# A nanobody against a Bacteroidota nucleotidyltransferase domain protein

The surface this nanobody covers is made of a helix near the target's N-terminus, a strand near its C-terminus, and the loop that follows that strand. The target is a nucleotidyltransferase domain-containing protein from Bacteroidota, and the sequence shown may be just one domain of it. Every structure and binding call here is computed, not measured.

Target: MLIRPKDREKLIELISANIPEPVEVWAYGSRVNGAAHEASDIDLVIRSKDLRPVDWKAFTTLQQQIKDSNIPVLVDIKDWALLPATFHTEIKKQYEVFFSTLHPSPTEISRTGNIR

Starting nanobody: QVQLVETGGGLVQTGGSLRLSCKASGRLFRLLHFGWFRQAPGKERDFVAKIDNGGVITTYADSVKGRFTISRDNASNMVYLLMNNLKPEDTAVYYCAAVFYVPPDSTGASNFYYWGQGTQVTVSS

Structure prediction before any mutation:
């Protein structure tokens, strides 16, 4: 995916700070399919573990914080649960996992019996 | 900004052990997948091991499986590579690498975005 490292880090920081539940964030659109240029939009979608809508106040706050950031292009972030099925089908044709918090927190005390 | 610094390399005899360390800067450590790669003189950079951001899924190159162990410590922002039963063919510069996501079955260096400067490991006969 074509993106400046500092913009990627800022987006991940903002998303993880505002959305406390486990999610997987996908990137799609021109920055994933090779059609992007430096001014192209960044298209993201948040997918909660249960594919339910994330808290709308948290999502709205996140959108505002992204808008207030120094990222020089439009970042279009959507909630997967609020998209029609046809949109899901189109995104699944070509996407990249932007980041994920779907696994157990590393601070939880648990046996990691599948290490190796 | 994410920065990686390796330490712990050195000269060791065949059959010996070393532990490499990778210090990662920043608040995003817990979201990163980490890998170790190595490059011998005149060779391409080869996959050694990787660990997911939860510390649950580990993957090893066949050549090191059973001898090397990757681990992470979120409290100290450290990633480790414990290398036991070292062989002359393990001689290389070892690099710590990171990315925000890599599938479990993807082991190529092109899957990783952040890289350390490397640490030399030399295994003498």
């Amino acid at each position: 995916m074509l993106i400046r490292p500092k913009d990627r880090e800022k987006l991940i920081e903002l998303i993880s700070a505002n959305i406390p539940e486990p999610v997987e964030v996908w990137a799609y659109g021109s920055r994933v399919n090779g059609a992007a240029h430096e001014a192209s939009d960044i298209d993201l979608v948040i997918r909660s573990k249960d594919l339910r809508p994330v808290d709308w106040k948290a999502f709205t706050t996140l959108q505002q914080q992204i808008k207030d950031s120094n990222i020089p292009v439009l970042v279009d972030i959507k909630d997967w649960a609020l998209l029609p099925a046809t949109f899901h089908t189109e995104i699944k044709k070509q996407y990249e996992v932007f980041f994920s918090t779907l696994h157990p927190s590393p601070t939880e005390i648990s046996r990691t019996g599948n290490i190796r | 900004q994410v920065q990686l610094v390796e330490t712990g390399g050195g000269l060791v005899q065949t059959g010996g052990s070393l532990r490499l360390s990778c210090k990662a800067s920043g608040r995003l450590f817990r979201l990163l997948h980490f890998g170790w790669f190595r490059q011998a003189p005149g060779k391409e950079r080869d996959f050694v091991a990787k660990i997911d951001n939860g510390g649950v899924i580990t993957t090893y190159a066949d050549s090191v499986k059973g001898r090397f162990t990757i681990s992470r410590d979120n409290a100290s922002n450290m990633v480790y590579l414990l290398m036991n039963n070292l062989k002359p063919e393990d001689t290389a510069v070892y690099y710590c690498a990171a990315v925000f996501y890599v599938p479990p079955d993807s082991t190529g260096a092109s899957n990783f975005y952040y890289w350390g400067q490397g640490t030399q490991v030399t295994v003498s006969s």

Numbering runs sequentially along each chain and follows no antibody scheme. All edits are in the binder. Each mutant is made from, and compared with, the parent sequence, meaning the best design up to that point.

## CDR contacts along the helix and strand

The first mutant is R30L/N53R. Binder Arg30, in CDR1, has no stable contact, while Asn53, in CDR2, hydrogen-bonds to the backbone of target Ser100 and to His103, against which it also rests. With these edits, the target is predicted to find the binder a far looser partner. No reliable pose emerges, and the parent stays. Arginine may be too long to reproduce asparagine's close polar fit, though R30L could also contribute.

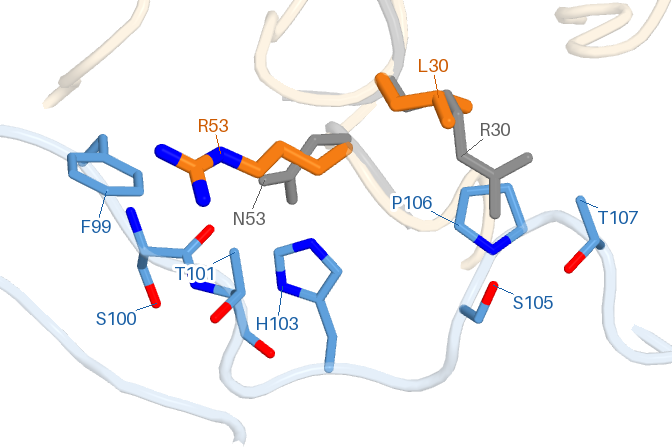
R30L/N53R overlaid on the parent's pose near target Ser100 and His103, with old side chains gray, new ones orange and target residues blue. In every panel, a dashed line is a polar contact in that particular model; the text counts only contacts that most of the models share.

In L31Q/F100G, binder Leu31 of CDR1 starts out grazing target Ile12, Ser16 and Thr101, and Phe100 of CDR3 lies against Arg8, Glu9 and Ile12 on the helix. The computed call is that binding is sharply down. The mutant cannot be placed with confidence and is dropped. Glycine removes the ring and glutamine adds polarity, so both plausibly strip nonpolar cover from target Ile12.

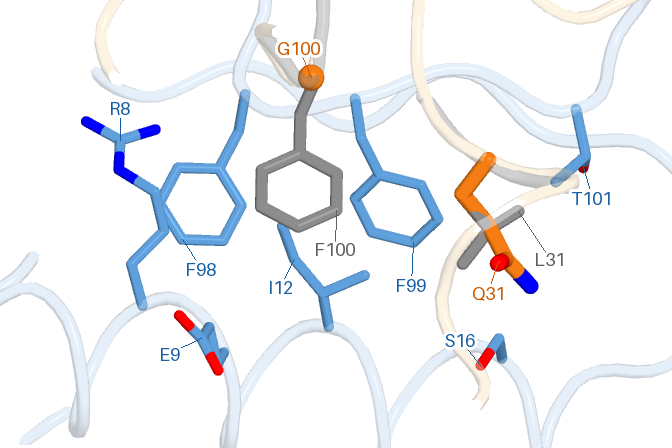
L31Q/F100G overlaid on the parent's pose, with target Arg8, Glu9, Ile12 and Ser16.

L28I/T58P/F100M changes the same ring, along with binder Leu28, which leans on target Glu9 and Glu13, and Thr58, a CDR2 residue with no lasting contact. This binder is predicted to bind much more weakly than the parent sequence. Its pose is uncertain, and it is set aside. Flexible methionine may be a poor substitute for a flat ring, but branching at 28 or backbone strain from proline could matter as much.

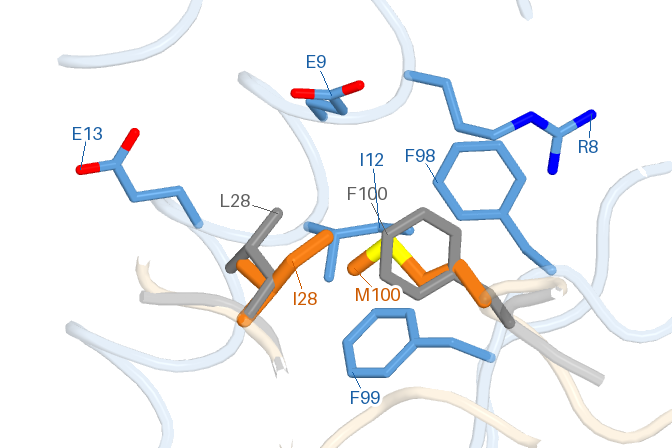
L28I and F100M overlaid on the parent's pose, beside target Arg8, Glu9, Ile12 and Glu13.

L28I/N53G pairs the edit beside target Glu9 and Glu13 with removal of the binder amide that bonds to Ser100 and His103. Modelled engagement of the target wanes steeply. There is no dependable pose, so the starting sequence remains the parent. Neither a longer nor an absent side chain has worked at 53, which suggests that asparagine's hydrogen bonding matters, although L28I also recurs in poor mutants.

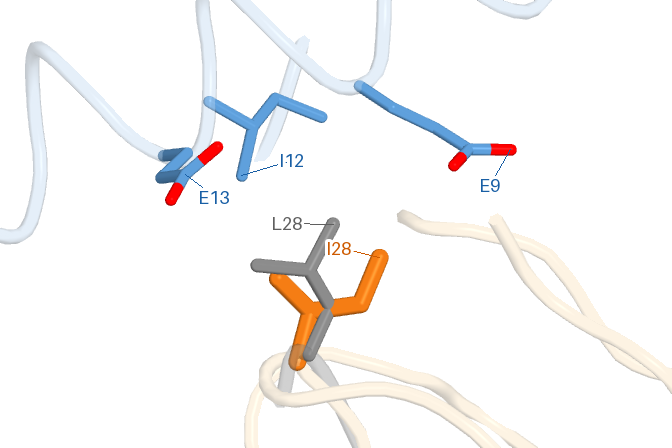
L28I overlaid on the parent's pose, next to target Glu9, Ile12 and Glu13.

## CDR3 and CDR2 at the margins of the site

D105N/Y113T alters two CDR3 residues: binder Asp105, which has no consistent contact, and Tyr113, which sits on target Pro5. Predicted affinity is far higher than the parent's, and both edits carry forward. The pose shifts, yet neither new side chain holds on to the target, so the contacts do not explain the gain. Removing a negative charge or freeing space near the helix might let the binder settle differently.

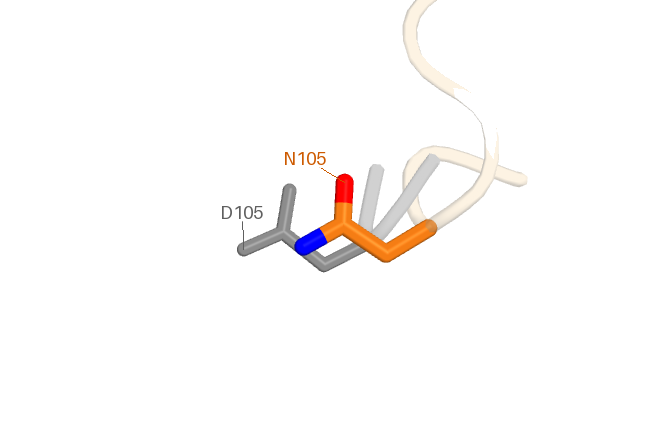
D105N in close-up, with no target residue near enough to draw.

In G54S/P104Y, binder Gly54 of CDR2 only brushes target His103, and binder Pro104 of CDR3 makes no regular contact. The target is expected to find this mutant a tighter partner, and it becomes the parent sequence. Ser54 now rests on His103, and Tyr104 on the target's own Pro104. Both add surface against the target's loop, and aromatic rings pair well with proline, but their shares of the gain cannot be separated.

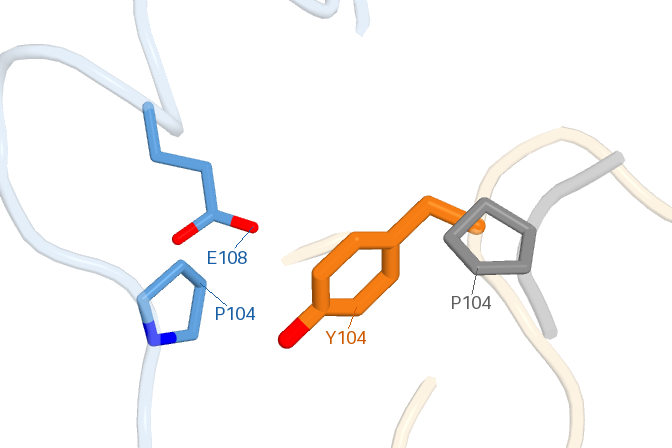
P104Y with target Pro104 and Glu108.

## The base of CDR3 and the helix

V99A/T107N/T113Y edits binder Val99, Thr107 and Thr113, none of which is in steady touch with the target. Here the predicted call is that binding is about flat, and the parent is retained. The restored Tyr113 lies on target Arg8, while Ala99 and Asn107 stay clear. Elsewhere, binder Val56 meets target Pro106, Ile57 meets Ile109, and Asn105 meets Gly113. These added contacts bring no evident benefit.

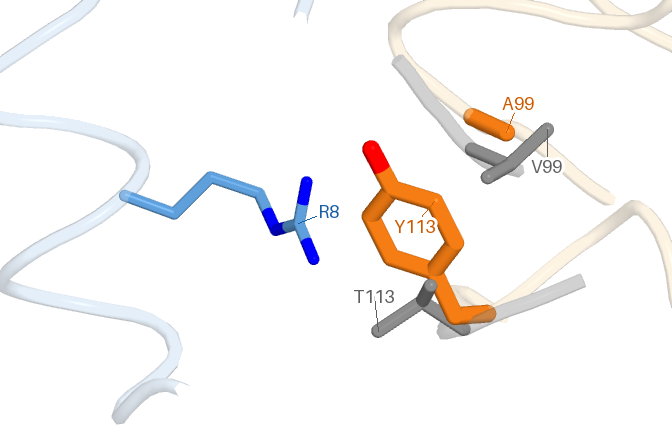
V99A and T113Y, with target Arg8.

V99A/T113Y/Y114L repeats the edits at the noncontacting positions 99 and 113 and replaces binder Tyr114, which hydrogen-bonds to target Glu9. This binder is computed to bind more strongly than the parent sequence and takes its place. Tyr113 again lies on Arg8. Leu114 has no settled contact, but the binder's framework Val2 now packs against Glu9. Compared with the previous mutant, this one keeps Thr107 and gains Leu114, so either could account for the difference. The smaller leucine may let the binder's N-terminus sit closer to the helix.

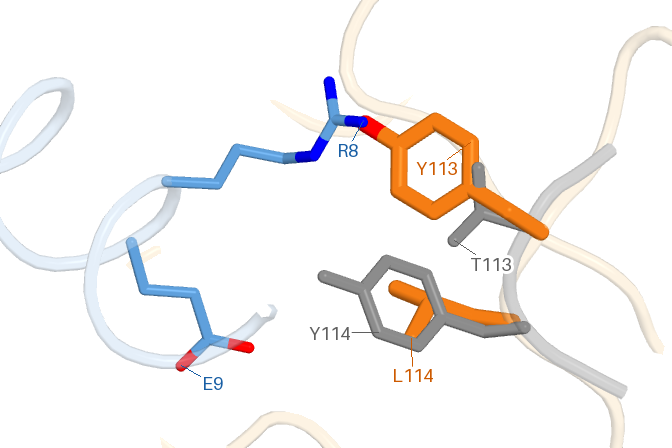
T113Y and Y114L beside target Arg8 and Glu9.

## The middle of CDR3 and the target's C-terminal tail

Y104P/L114Y restores two starting residues. In the current parent, binder Tyr104 lies against target Ile109 and Ile115, and Leu114 has no firm contact. Predicted engagement falls away sharply, and the mutant is discarded. Proline at 104 loses the isoleucines. Tyr114 regains its hydrogen bond to Glu9, while Val2 loses its packing there. That bond apparently cannot make up for the lost nonpolar contact.

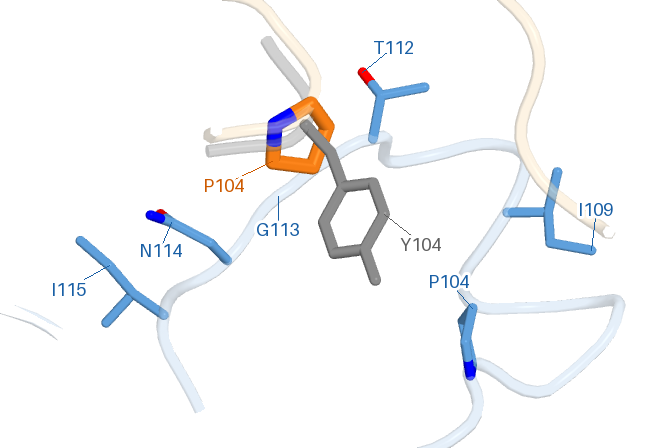
Y104P with target Pro104, Ile109 and Ile115.

Y104P/N105D/Y113D replaces the binder's ring on target Ile109 and Ile115, its Asn105 at the fringe of Gly113, and its Tyr113 on Arg8. Modelled affinity is lower, so the parent stands. None of the new residues keeps a contact, and Asp113 forms no salt bridge with Arg8. Lost packing is a likely cause. The drop is smaller than in the previous mutant, hinting that the return of Tyr114 carried a cost of its own there.

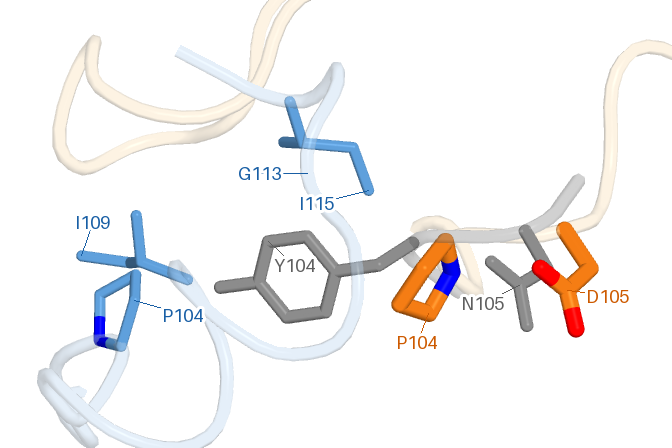
Y104P and N105D near target Ile109, Gly113 and Ile115.

Y101K/Y104W changes binder Tyr101, which covers target Val97 and Ser100 on the strand, and Tyr104 on the isoleucine pair. The target is predicted to find this a much looser partner. With no trustworthy pose, it goes no further. Lysine puts a charge where a ring covered valine, and tryptophan may be too bulky for its site, but either edit alone might be tolerated.

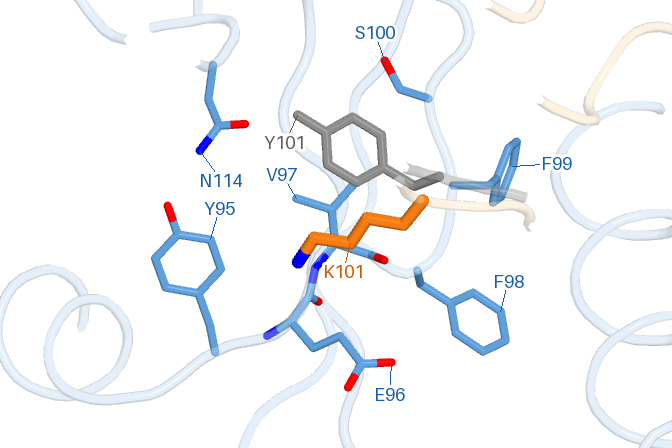
Y101K overlaid on the parent's pose, with target Val97, Phe98, Phe99 and Ser100.

L31I/N105R edits two lightly engaged binder residues, Leu31 near target Ile12, Ser16 and Thr101, and Asn105 near Gly113. The computed call is that binding is down, and neither edit is kept. Ile31 now presses on Ile12 and Phe99, and Arg105 on Gly113, so the contacts do not account for the loss. Branching may disturb CDR1, or confining a long, charged side chain may cost more than it returns.

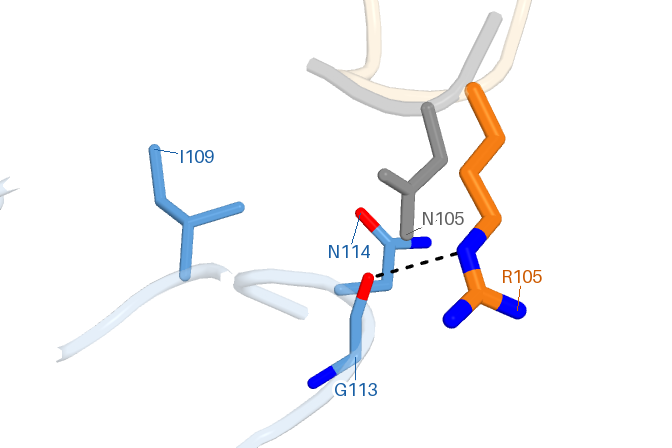
N105R beside target Ile109, Gly113 and Asn114.

F34V/Y104P shrinks binder Phe34, a CDR1 residue with no persistent target contact, and removes the ring on target Ile109 and Ile115. This binder is expected to bind far more weakly than the parent sequence, which stays. No convincing pose is found. Beyond the loss of Tyr104, valine at 34 may leave a gap in the nanobody's own packing beneath its loops.

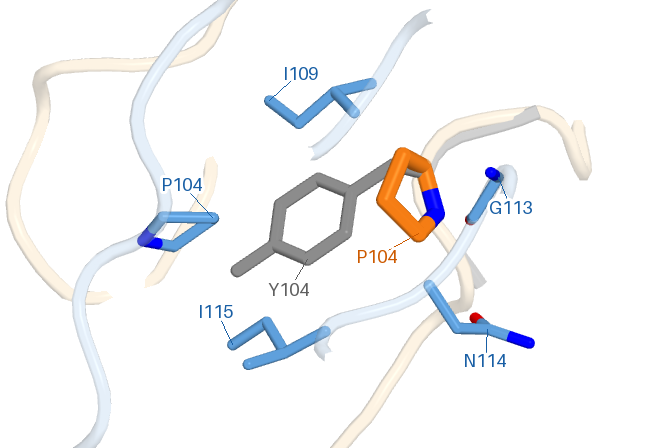
Y104P overlaid on the parent's pose, near target Pro104, Ile109 and Ile115.

## Contacts across the helix and loop

F100V/Y104P/Y113K replaces three binder aromatics: Phe100 on target Arg8, Glu9 and Ile12, Tyr104 on Ile109 and Ile115, and Tyr113 on Arg8. Computed engagement wanes drastically. The mutant has no reliable placement and is dropped. Valine, like glycine and methionine before it, probably cannot cover the helix as phenylalanine does, and Lys113 could repel Arg8. No one edit can be singled out.

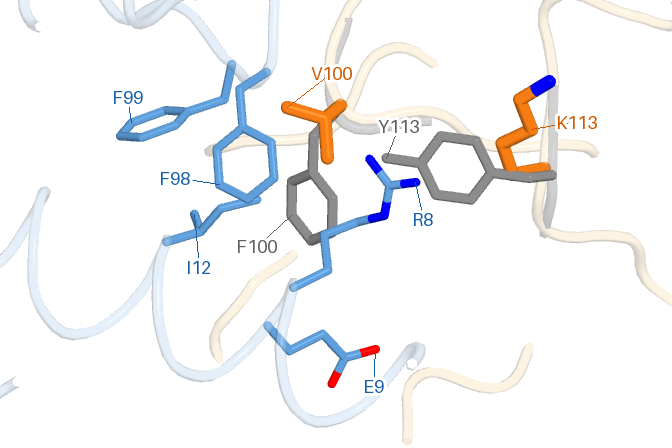
F100V and Y113K overlaid on the parent's pose, with target Arg8, Glu9 and Ile12.

S54D/Y104T changes binder Ser54, which rests on target His103, and Tyr104, which spans the isoleucines. Predicted affinity is far lower than the parent's, the pose is unresolved, and the edits are not kept. Threonine is probably too short to reach the nonpolar patch, and aspartate may be costly to bury against His103.

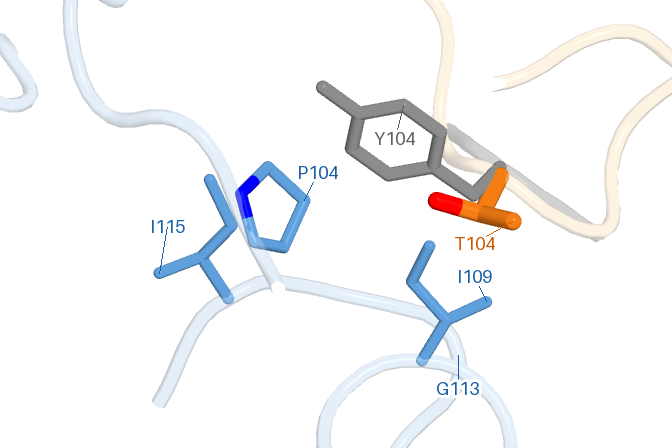
Y104T overlaid on the parent's pose, with target Pro104, Ile109 and Ile115.

## The assembled interface

The best design overall is the parent sequence established by V99A/T113Y/Y114L. It differs from the start by G54S/V99A/P104Y/D105N/Y114L, with position 113 back at tyrosine. It is predicted to bind far better than the starting nanobody, and its interface is modelled with confidence.

Final nanobody: QVQLVETGGGLVQTGGSLRLSCKASGRLFRLLHFGWFRQAPGKERDFVAKIDNSGVITTYADSVKGRFTISRDNASNMVYLLMNNLKPEDTAVYYCAAAFYVPYNSTGASNFYLWGQGTQVTVSS

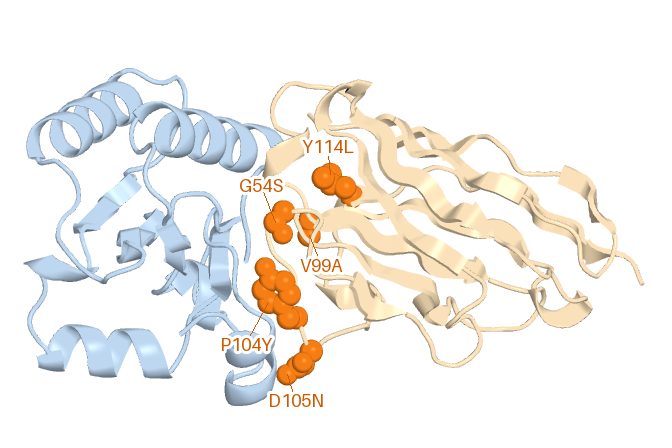
The final complex, with the target pale blue, the binder pale orange and the side chains that differ from the start as orange spheres.

## What the target wants

On the helix, the predictions favor phenylalanine at binder position 100, lying across target Arg8, Glu9 and Ile12. Binder Leu28 packs on Glu9 and Glu13, Arg27 forms a salt bridge with Glu13, and Val2 holds Glu9 through packing and a backbone hydrogen bond. The last two were never edited, so their value is inferred from the structure. Tyr113 covers Arg8, though threonine also serves, and leucine appears preferable to tyrosine at 114.

Along the strand and loop, they favor binder Tyr101 over target Val97 and Ser100, Asn53 bonding to the Ser100 backbone, and a small, neutral Ser54 against His103. Binder Tyr104 covers target Ile109 and Ile115, with Ile57 alongside on Ile109. Every mutant that gives up this tyrosine fares worse, whether for proline, threonine or tryptophan. Neutral asparagine is the best-supported choice at binder position 105.

The predictions argue against removing the rings at 100, 101 or 104, resizing Asn53, swapping the CDR1 leucines, or introducing charge at 54, 105 or 113. Every edit was tested alongside others, so these preferences are inferences from combinations, and an added contact alone is no guarantee of better predicted binding.